# Nanobody mutations at the surface of a bacterial PIG-L family deacetylase

Target, a bacterial PIG-L family deacetylase: MLSSIARLFHRPNRQSAEGLCTLPVPLSLYEANRVLAFAPHPDDEVLGCGGTLSLLAKLCPVKVVLVTDGSGAGELPKGTAELRKSEFRQSLAVLGIEAFELWDLPDGAVTDSPDLGRRIATLLKNDSPDWVFAPSPSEYHRDHARIATAVDRQCRKCRHVEKLIFYEVWAPLQATHCVDVSSCWNQKMDALAKHATALRYGDYRAYMEGLNRYRSMYLPNCRYAEAFQVAKLR

Starting nanobody (numbered sequentially along the chain): EVQLQESGGGLVQAGGSLRLSCAASGSISSALMMGWYRQAPGKQREVVAVIRGIGGINYVDSVKGRFTISRDNAKNTVYLQMNSLKPEDTAVYYCNVIRGYSADGGEWGKGTLVTVSS

Predicted structure:
């Protein structure tokens, strides 16, 4: 009765593929002690890992770094950067996250510069996180990919970072891990709803409904999941 | 500001036991994390055991099955029961209580020295 794929879901160790497939495994959140997340633009952290960050905020300290101002490279109305920063703070409050930094780099103008690298390195040293979330290096948006690459390079130099965890926004990644976010799904959606400016330009609630439903197929009794690629740092 | 006072260290022979206590000057019921850390001479401070405010406990692999972390919220105290002690457990043991991302768990105290003789 069970198909080859159904048998994989019933196996005790899904990574033990004897000629089958390697499916994403649960990310063990109780291993995290101090979390730092990089968001290229306002809302990226909610889209990619909002549920996961909400769960982590109940377990350990969590800080989010907003790298750019989200101004759309000046193509959005005046005052958009300030409005989006306010929405970002309100969204973090819904997720139970009180700690953040605003770096105010211009939207669309991020470069993988030595200055960006030094700023990341200084933050990693001063904050000493053991888990770092970043967008994926394979992201379609250049700001996302450049920030992901810079974060990756600096995390590899930092011995205190135990996990570098890439999240998806625009480009789906080849996931290594998943987190069941069913219990905090409404909290994720409420946090996303604070980003009223972004929601005028796209139906991100519907997009996340589709994506996070799709990712739930790898976990038993899961309605919504967030998917991640955990980098090999050692 | 919450102050922490560690106690219960001492000299013990290998295979012996010690119970460490960490008394907090304020409530620990709202803490995100409480934990025991240790620092051997010439080494970095490492996590030994963590207990979460909402539940959940983690141990470093080298102490699993030998050490037990617990708390008493009414006494604002965190404990570490250390059994089957080994010479490599010799270190100064510190506790910390973490309430947020900023350093809210109080300062690191002087710690309590555990020496395990062979």
């Amino acid at each position: 009765m069970l198909s080859s794929i159904a048998r994989l879901f019933h196996r005790p160790n899904r990574q033990s593929a004897e000629g089958l497939c390697t499916l994403p495994v649960p990310l063990s959140l109780y291993e995290a002690n101090r979390v730092l997340a990089f968001a290229p633009h306002p809302d990226d952290e909610v889209l990619g890992c909002g549920g996961t960050l909400s769960l982590l905020a109940k377990l350990c300290p969590v800080k989010v770094v907003l790298v750019t101002d989200g101004s759309g490279a000046g193509e959005l109305p005046k005052g958009t950067a300030e409005l989006r920063k306010s929405e970002f703070r309100q969204s973090l409050a819904v997720l139970g996250i009180e700690a953040f930094e605003l770096w105010d780099l211009p939207d669309g103008a991020v470069t993988d510069s030595p200055d960006l690298g030094r700023r990341i390195a200084t933050l990693l040293k001063n904050d000493s996180p053991d888990w770092v979330f970043a967008p994926s290096p394979s992201e379609y948006h250049r700001d996302h990919a450049r920030i992901a690459t810079a974060v990756d390079r600096q995390c590899r130099k930092c011995r205190h970072v135990e996990k570098l965890i890439f999240y998806e926004v625009w480009a789906p990644l080849q996931a290594t891990h998943c987190v069941d976010v069913s219990s905090c799904w409404n909290q994720k959606m409420d946090a996303l709803a604070k980003h009223a400016t972004a929601l005028r330009y796209g139906d991100y609630r519907a997009y996340m409904e589709g994506l996070n439903r799709y990712r739930s197929m790898y976990l038993p009794n899961c309605r919504y999941a967030e998917a991640f690629q955990v980098a090999k740092l050692r | 500001e919450v102050q922490l006072q560690e106690s219960g260290g001492g000299l013990v022979q290998a295979g012996g036991s010690l119970r460490l206590s960490c008394a907090a000057s304020g409530s620990i019921s709202s803490a995100l994390m409480m934990g025991w850390y240790r620092q051997a001479p010439g080494k970095q401070r490492e996590v030994v055991a963590v207990i979460r405010g909402i539940g959940g406990i983690n141990y470093v692999d080298s102490v699993k099955g030998r050490f037990t972390i617990s708390r008493d919220n009414a006494k604002n105290t965190v404990y570490l029961q250390m059994n089957s002690l080994k010479p490599e457990d010799t270190a100064v043991y510190y506790c910390n209580v973490i309430r947020g991302y900023s350093a809210d768990g109080g300062e690191w105290g002087k710690g309590t020295l555990v020496t395990v003789s062979s």

All structures and binding effects here are computed predictions that only experiments could confirm.

## CDR3 and the target loop around Pro61

The first mutant, I98V in CDR3, was predicted to be helpful and became the parent sequence. The binder's Ile98 had rested against Pro61 in a target loop, and Val98 did the same with one carbon fewer. Both side chains are branched and nonpolar, which suits a proline ring. Valine may have fitted more comfortably, but the unchanged contact did not explain the gain.

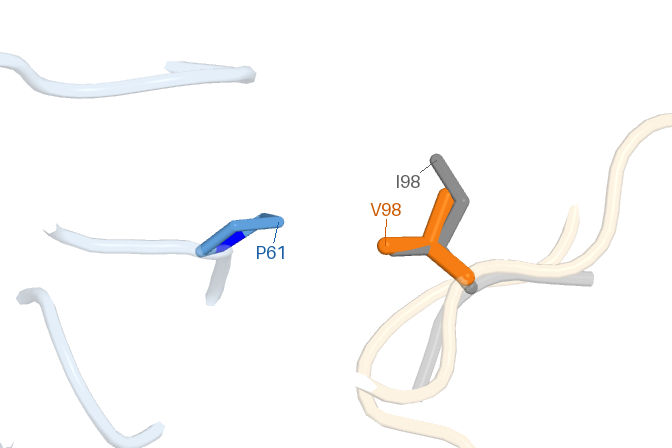
I98V beside the target's Pro61, with the old side chain in gray, the new one in orange and target residues in blue. The close-ups each come from a single predicted structure, whose polar contacts are dashed; the description keeps to bonds found in a majority of the models.

V50Y/V98I/Y101I ranked far lower and was dropped. In the parent, the binder's Val50 had grazed target Asn33, and Val98 had met Pro61. Its Tyr101 had spread across target Arg34, Pro61, Val62, Lys63 and Ala99, and both touched and hydrogen-bonded to Asp127. The mutant had no reliable pose from which to read new contacts. Losing that broad aromatic ring was a plausible cause, but the enlarged side chains at 50 and 98 could also have contributed.

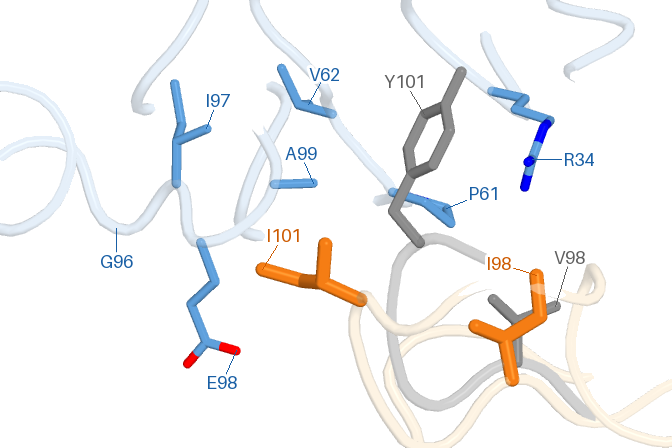
Y101I and V98I laid onto the parent's pose, near target residues including Arg34, Pro61, Val62 and Ala99.

## CDR2 and CDR3 around the target's Tyr30 to Arg34 stretch

Predicted affinity was higher for R52K/I57T/Y101W, and all three mutations were carried forward. In CDR2, Lys52 kept the arginine's packing against target Tyr30 and Leu59, along with its hydrogen bonds to Asn33 and the backbone of Ala32 and Leu59. Only the bond to the Tyr30 backbone disappeared. Position 57 had no lasting target contact as either isoleucine or threonine.

In CDR3, Trp101 covered the same six target residues as tyrosine, without the hydrogen bond to Asp127. Its larger ring may have lain better across the nonpolar groups there, including the carbon stems of Arg34 and Lys63. Meanwhile the binder's Leu32 gained contact with target Lys58 and Cys60, its Ile54 left Lys58, and its Asn58 left Tyr30. This mutant alone could not assign credit to any one change.

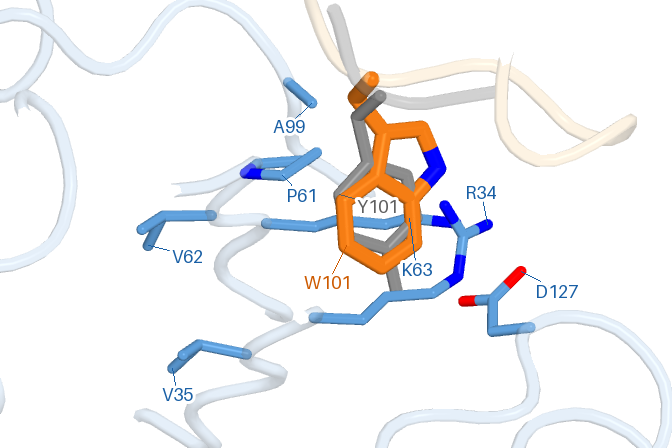
Y101W among the target's Arg34, Val35, Pro61, Val62, Lys63, Ala99 and Asp127.

G56E/V98L/A103T was predicted to be severely damaging and was not kept. The binder's Gly56 and Ala103 had only brushed target Tyr30 and Arg34, respectively, while Val98 had sat on Pro61. No dependable pose emerged for the mutant. Glutamate adds charge and restricts a flexible backbone, leucine is longer than valine, and threonine is bulkier than alanine, so any of them might have disturbed the fit.

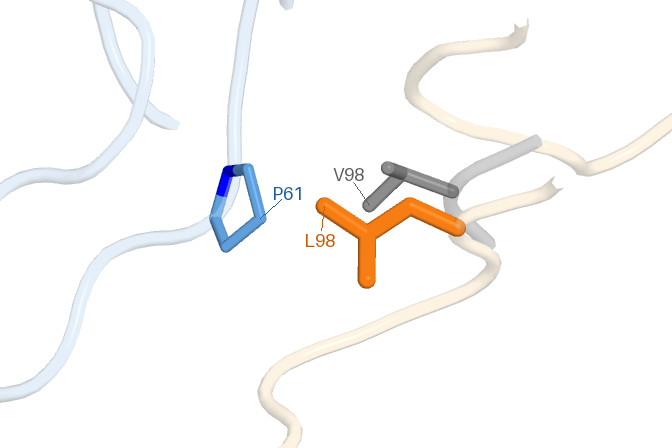
V98L next to the target's Pro61.

G105E, in CDR3, was computed to be unfavorable, leaving the parent sequence unchanged. Gly105 had lain at the edge of target Arg34, but the glutamate formed no steady target contact, let alone a salt bridge. The binder's backbone hydrogen bond to Arg34 moved from Ser102 to Trp101, which also picked up target Val35. That suggested a small, unhelpful rearrangement of CDR3 once the glycine was gone.

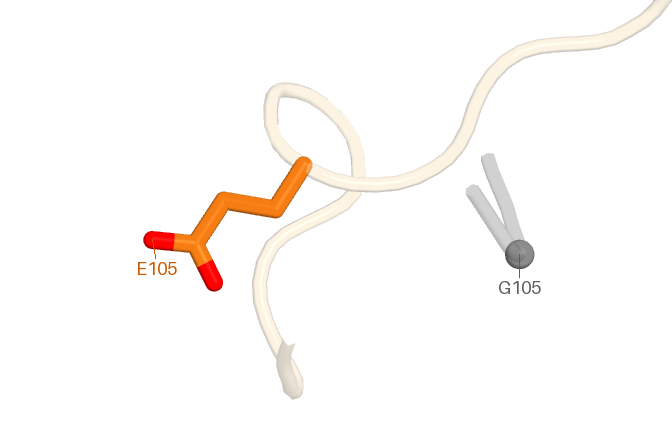
G105E with the parent binder laid onto the mutant's pose, and no target residue near enough to draw.

## CDR1 beside the target's Asn33 and Cys60

The CDR1 mutation M33A ranked higher and joined the parent sequence. Met33 had pressed against target Asn33, Cys60 and Pro61, whereas Ala33 made only glancing contact with Leu59. The lost contacts could not by themselves account for an improvement. Perhaps the long, flexible methionine had crowded this target surface or been costly to hold in place. Touching more of the target was not automatically an advantage.

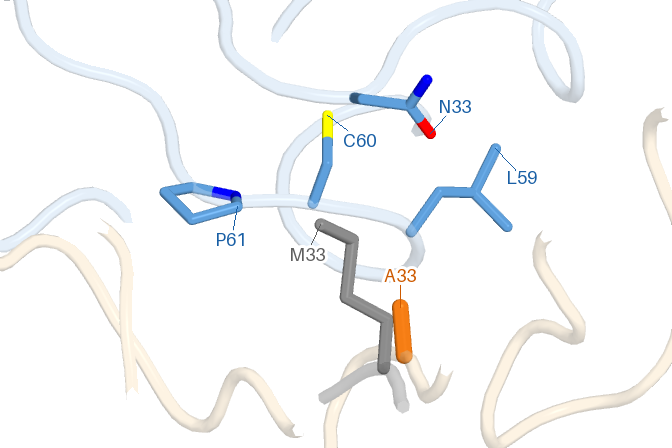
M33A near the target's Asn33, Leu59, Cys60 and Pro61.

## Positions 101 and 52

With the reversion W101Y, predicted affinity was much lower, so tryptophan stayed. Tyr101 touched the same six target residues and regained the hydrogen bond to Asp127, and the backbone of the binder's Gly55 formed another to target Tyr30. The extra bonds did not compensate. This single change isolated the value of Trp101 in the current parent, and suggested that a broad ring mattered more on this patch than a hydroxyl group.

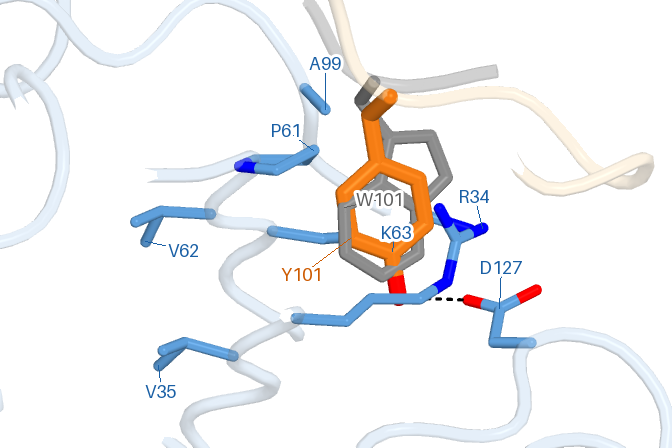
W101Y against the target's Arg34, Pro61, Val62, Lys63, Ala99 and Asp127.

Another reversion, K52R, also ranked far lower and was discarded. Arg52 retained the packing on target Tyr30 and Leu59 and the bonds to the Ala32 and Leu59 backbone. It added a bond to the Tyr30 backbone, and the binder's Gly55 again bonded to Tyr30, but the bond to target Asn33 was lost. Both side chains are positive, so shape probably mattered, with lysine's compact amino group fitting these polar partners better than arginine's wide, flat tip. The starting arginine had reached Asn33, so that loss seemed to depend on its surroundings.

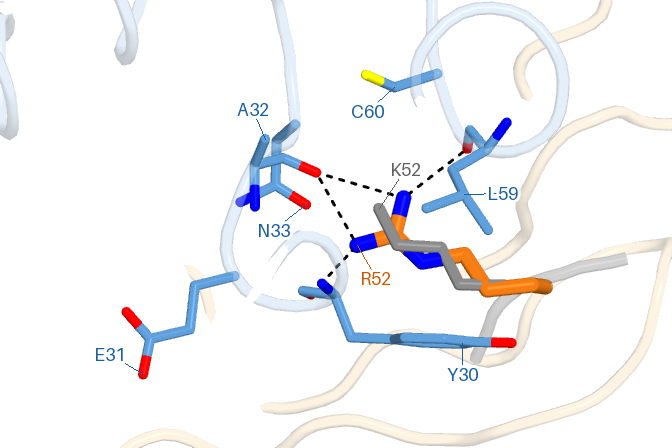
K52R among the target's Tyr30, Glu31, Ala32, Asn33, Leu59 and Cys60.

## The rim at the target's Tyr30, Glu31 and Ala99

I54T/N58G/G100N was computed to be highly unfavorable and was set aside. In the parent, the binder's Ile54 had leaned on target Leu59, Asn58 had lain against Tyr30 and Glu31, and Gly100 had skimmed Pro61. The mutant could not be placed with confidence. It made a hydrophobic contact more polar, removed one contacting side chain and added another just before Trp101, and these effects could not be separated.

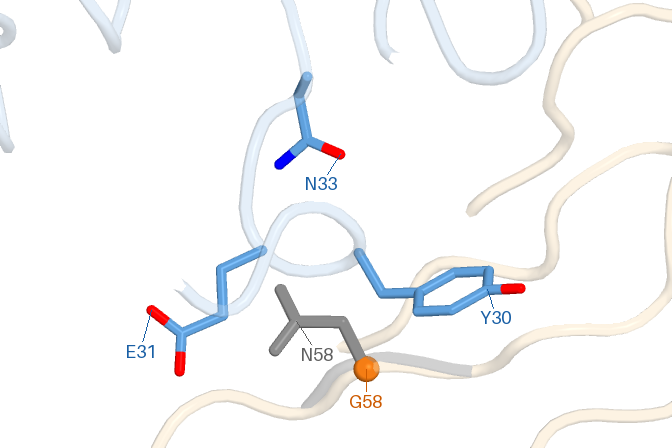
N58G laid onto the parent's pose, by the target's Tyr30, Glu31 and Asn33.

N58K was predicted to be very harmful, and the asparagine was retained. A lysine near the target's acidic Glu31 might look attractive, but it only grazed that residue and lost the asparagine's packing on Tyr30. The binder's Lys52 also lost its packing on target Leu59. A short, neutral side chain apparently sat better against this helix, and a second positive charge in this part of CDR2 may have unsettled Lys52.

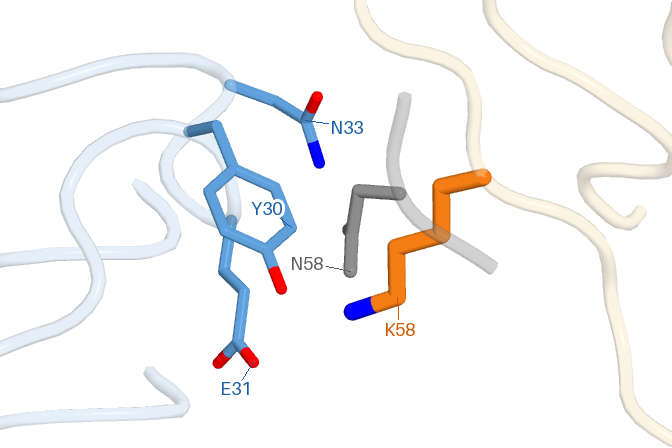
N58K close to the target's Tyr30, Glu31 and Asn33.

S102F, in CDR3, ranked much lower and was not adopted. Ser102 had hydrogen-bonded through its backbone to Arg34 on a target strand. Phe102 reached target Ala99, but that bond disappeared, as did the one from the binder's Lys52 to target Asn33. Phenylalanine has the same backbone groups as serine, so its bulk probably pulled the loop out of position.

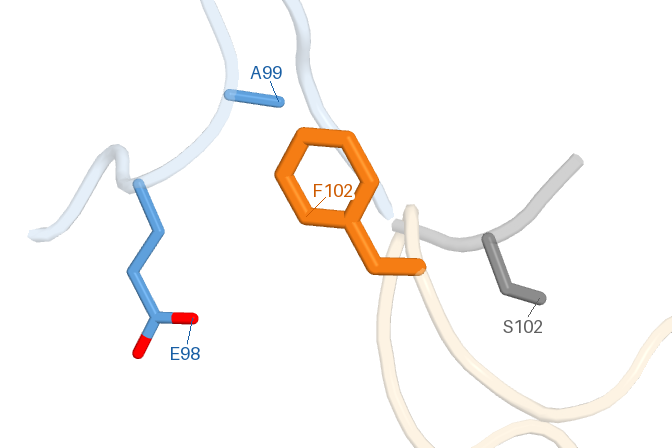
S102F alongside the target's Glu98 and Ala99.

## CDR1 and CDR2 against the target's Tyr30 and Leu59 helices

Predicted affinity fell sharply with G56F, so glycine remained. Where Gly56 had scarcely reached target Tyr30, the phenylalanine packed against it, as did the binder's Ile54. However, Lys52 stopped packing on Tyr30 and Leu59, and the binder's Asn58 lost target Glu31. The new aromatic contact seemed to come at the expense of the existing CDR2 arrangement.

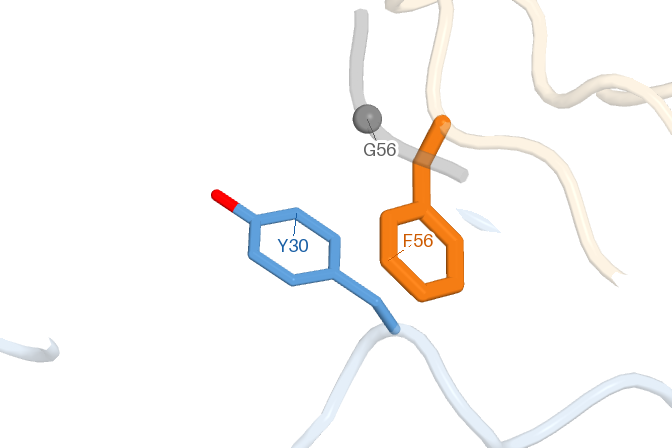
G56F beside the target's Tyr30.

L32M, in CDR1, was predicted to be strongly damaging and was left out. Leu32 had nestled against target Lys58, Cys60 and Pro61, where a helix runs into a loop. With methionine there was no trustworthy pose to inspect. Both residues are hydrophobic and similar in size, which hinted that leucine's branched shape mattered here.

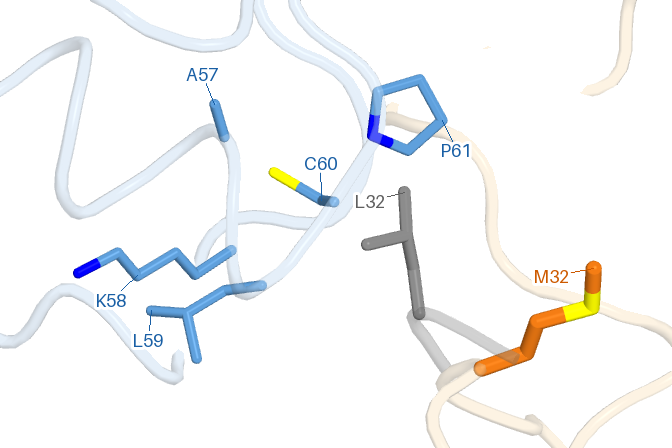
L32M laid onto the parent's pose, near the target's Ala57, Lys58, Leu59, Cys60 and Pro61.

The I54Y mutant ranked lower than the parent sequence and did not replace it. Tyr54 kept the isoleucine's contact with target Leu59 and added Tyr30, but the binder's pose shifted. Its Trp101 gained target Val35, while Lys52 lost its packing on Tyr30 and Leu59 and its bond to the Leu59 backbone. The larger ring appeared to displace a more valuable neighbor.

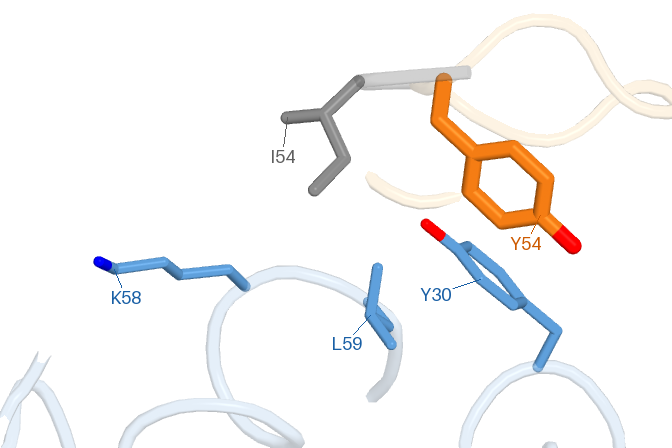
I54Y with the target's Tyr30, Lys58 and Leu59.

V50Y on its own was computed to be very unfavorable and was also dropped. Tyr50 turned the valine's marginal contact with target Asn33 into a hydrogen bond. Yet the binder's Lys52 again lost its packing on Tyr30 and Leu59, and its Asn58 lost Glu31. The pattern resembled G56F and suggested crowding around Lys52. V50Y may therefore have contributed to the low rank of the earlier triple mutant containing it, though that had a different parent.

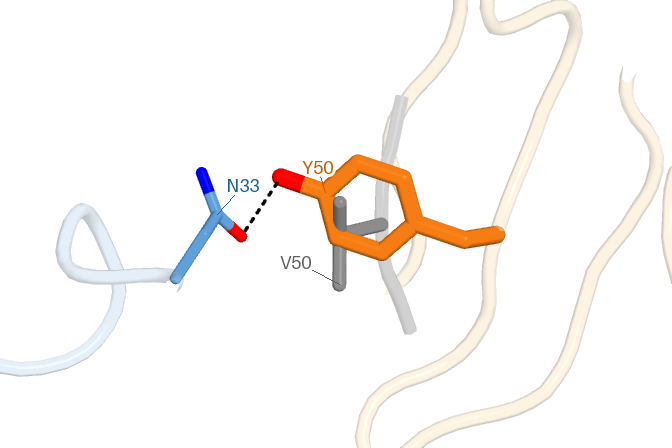
V50Y next to the target's Asn33.

## The interface as a whole

The best design carried M33A/R52K/I57T/I98V/Y101W. It ranked far higher than the starting nanobody, and its interface was predicted with confidence.

Final sequence: EVQLQESGGGLVQAGGSLRLSCAASGSISSALAMGWYRQAPGKQREVVAVIKGIGGTNYVDSVKGRFTISRDNAKNTVYLQMNSLKPEDTAVYYCNVVRGWSADGGEWGKGTLVTVSS

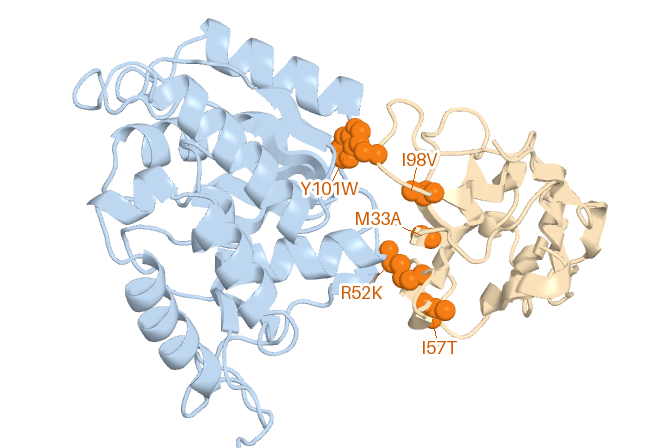
The final complex, with the target in pale blue, the binder in pale orange and side chains that differ from the start as orange spheres.

The predictions favored a binder with two main anchors. One was tryptophan at 101, lying across the target's Arg34, Pro61, Val62, Lys63, Ala99 and Asp127. The other was lysine at 52, packing on target Tyr30 and Leu59 while hydrogen-bonding to Asn33 and the Ala32 and Leu59 backbone.

Around these, the models preferred branched aliphatic side chains: Leu32 against target Lys58, Cys60 and Pro61, Ile54 on Leu59, and Val98 on Pro61. They also favored a short, neutral Asn58 against target Tyr30 and Glu31, and a small Ser102 whose backbone could reach Arg34. Alanine suited binder position 33, and glycine suited 56 and 105. Thr57 was never tested alone, so its contribution remained unknown.

The predictions argued against aromatic bulk at binder positions 50, 54, 56 and 102, and against adding charges at 58 or 105 merely because an opposite charge lay nearby on the target. They consistently favored preserving Lys52's contacts over gaining a new contact beside it.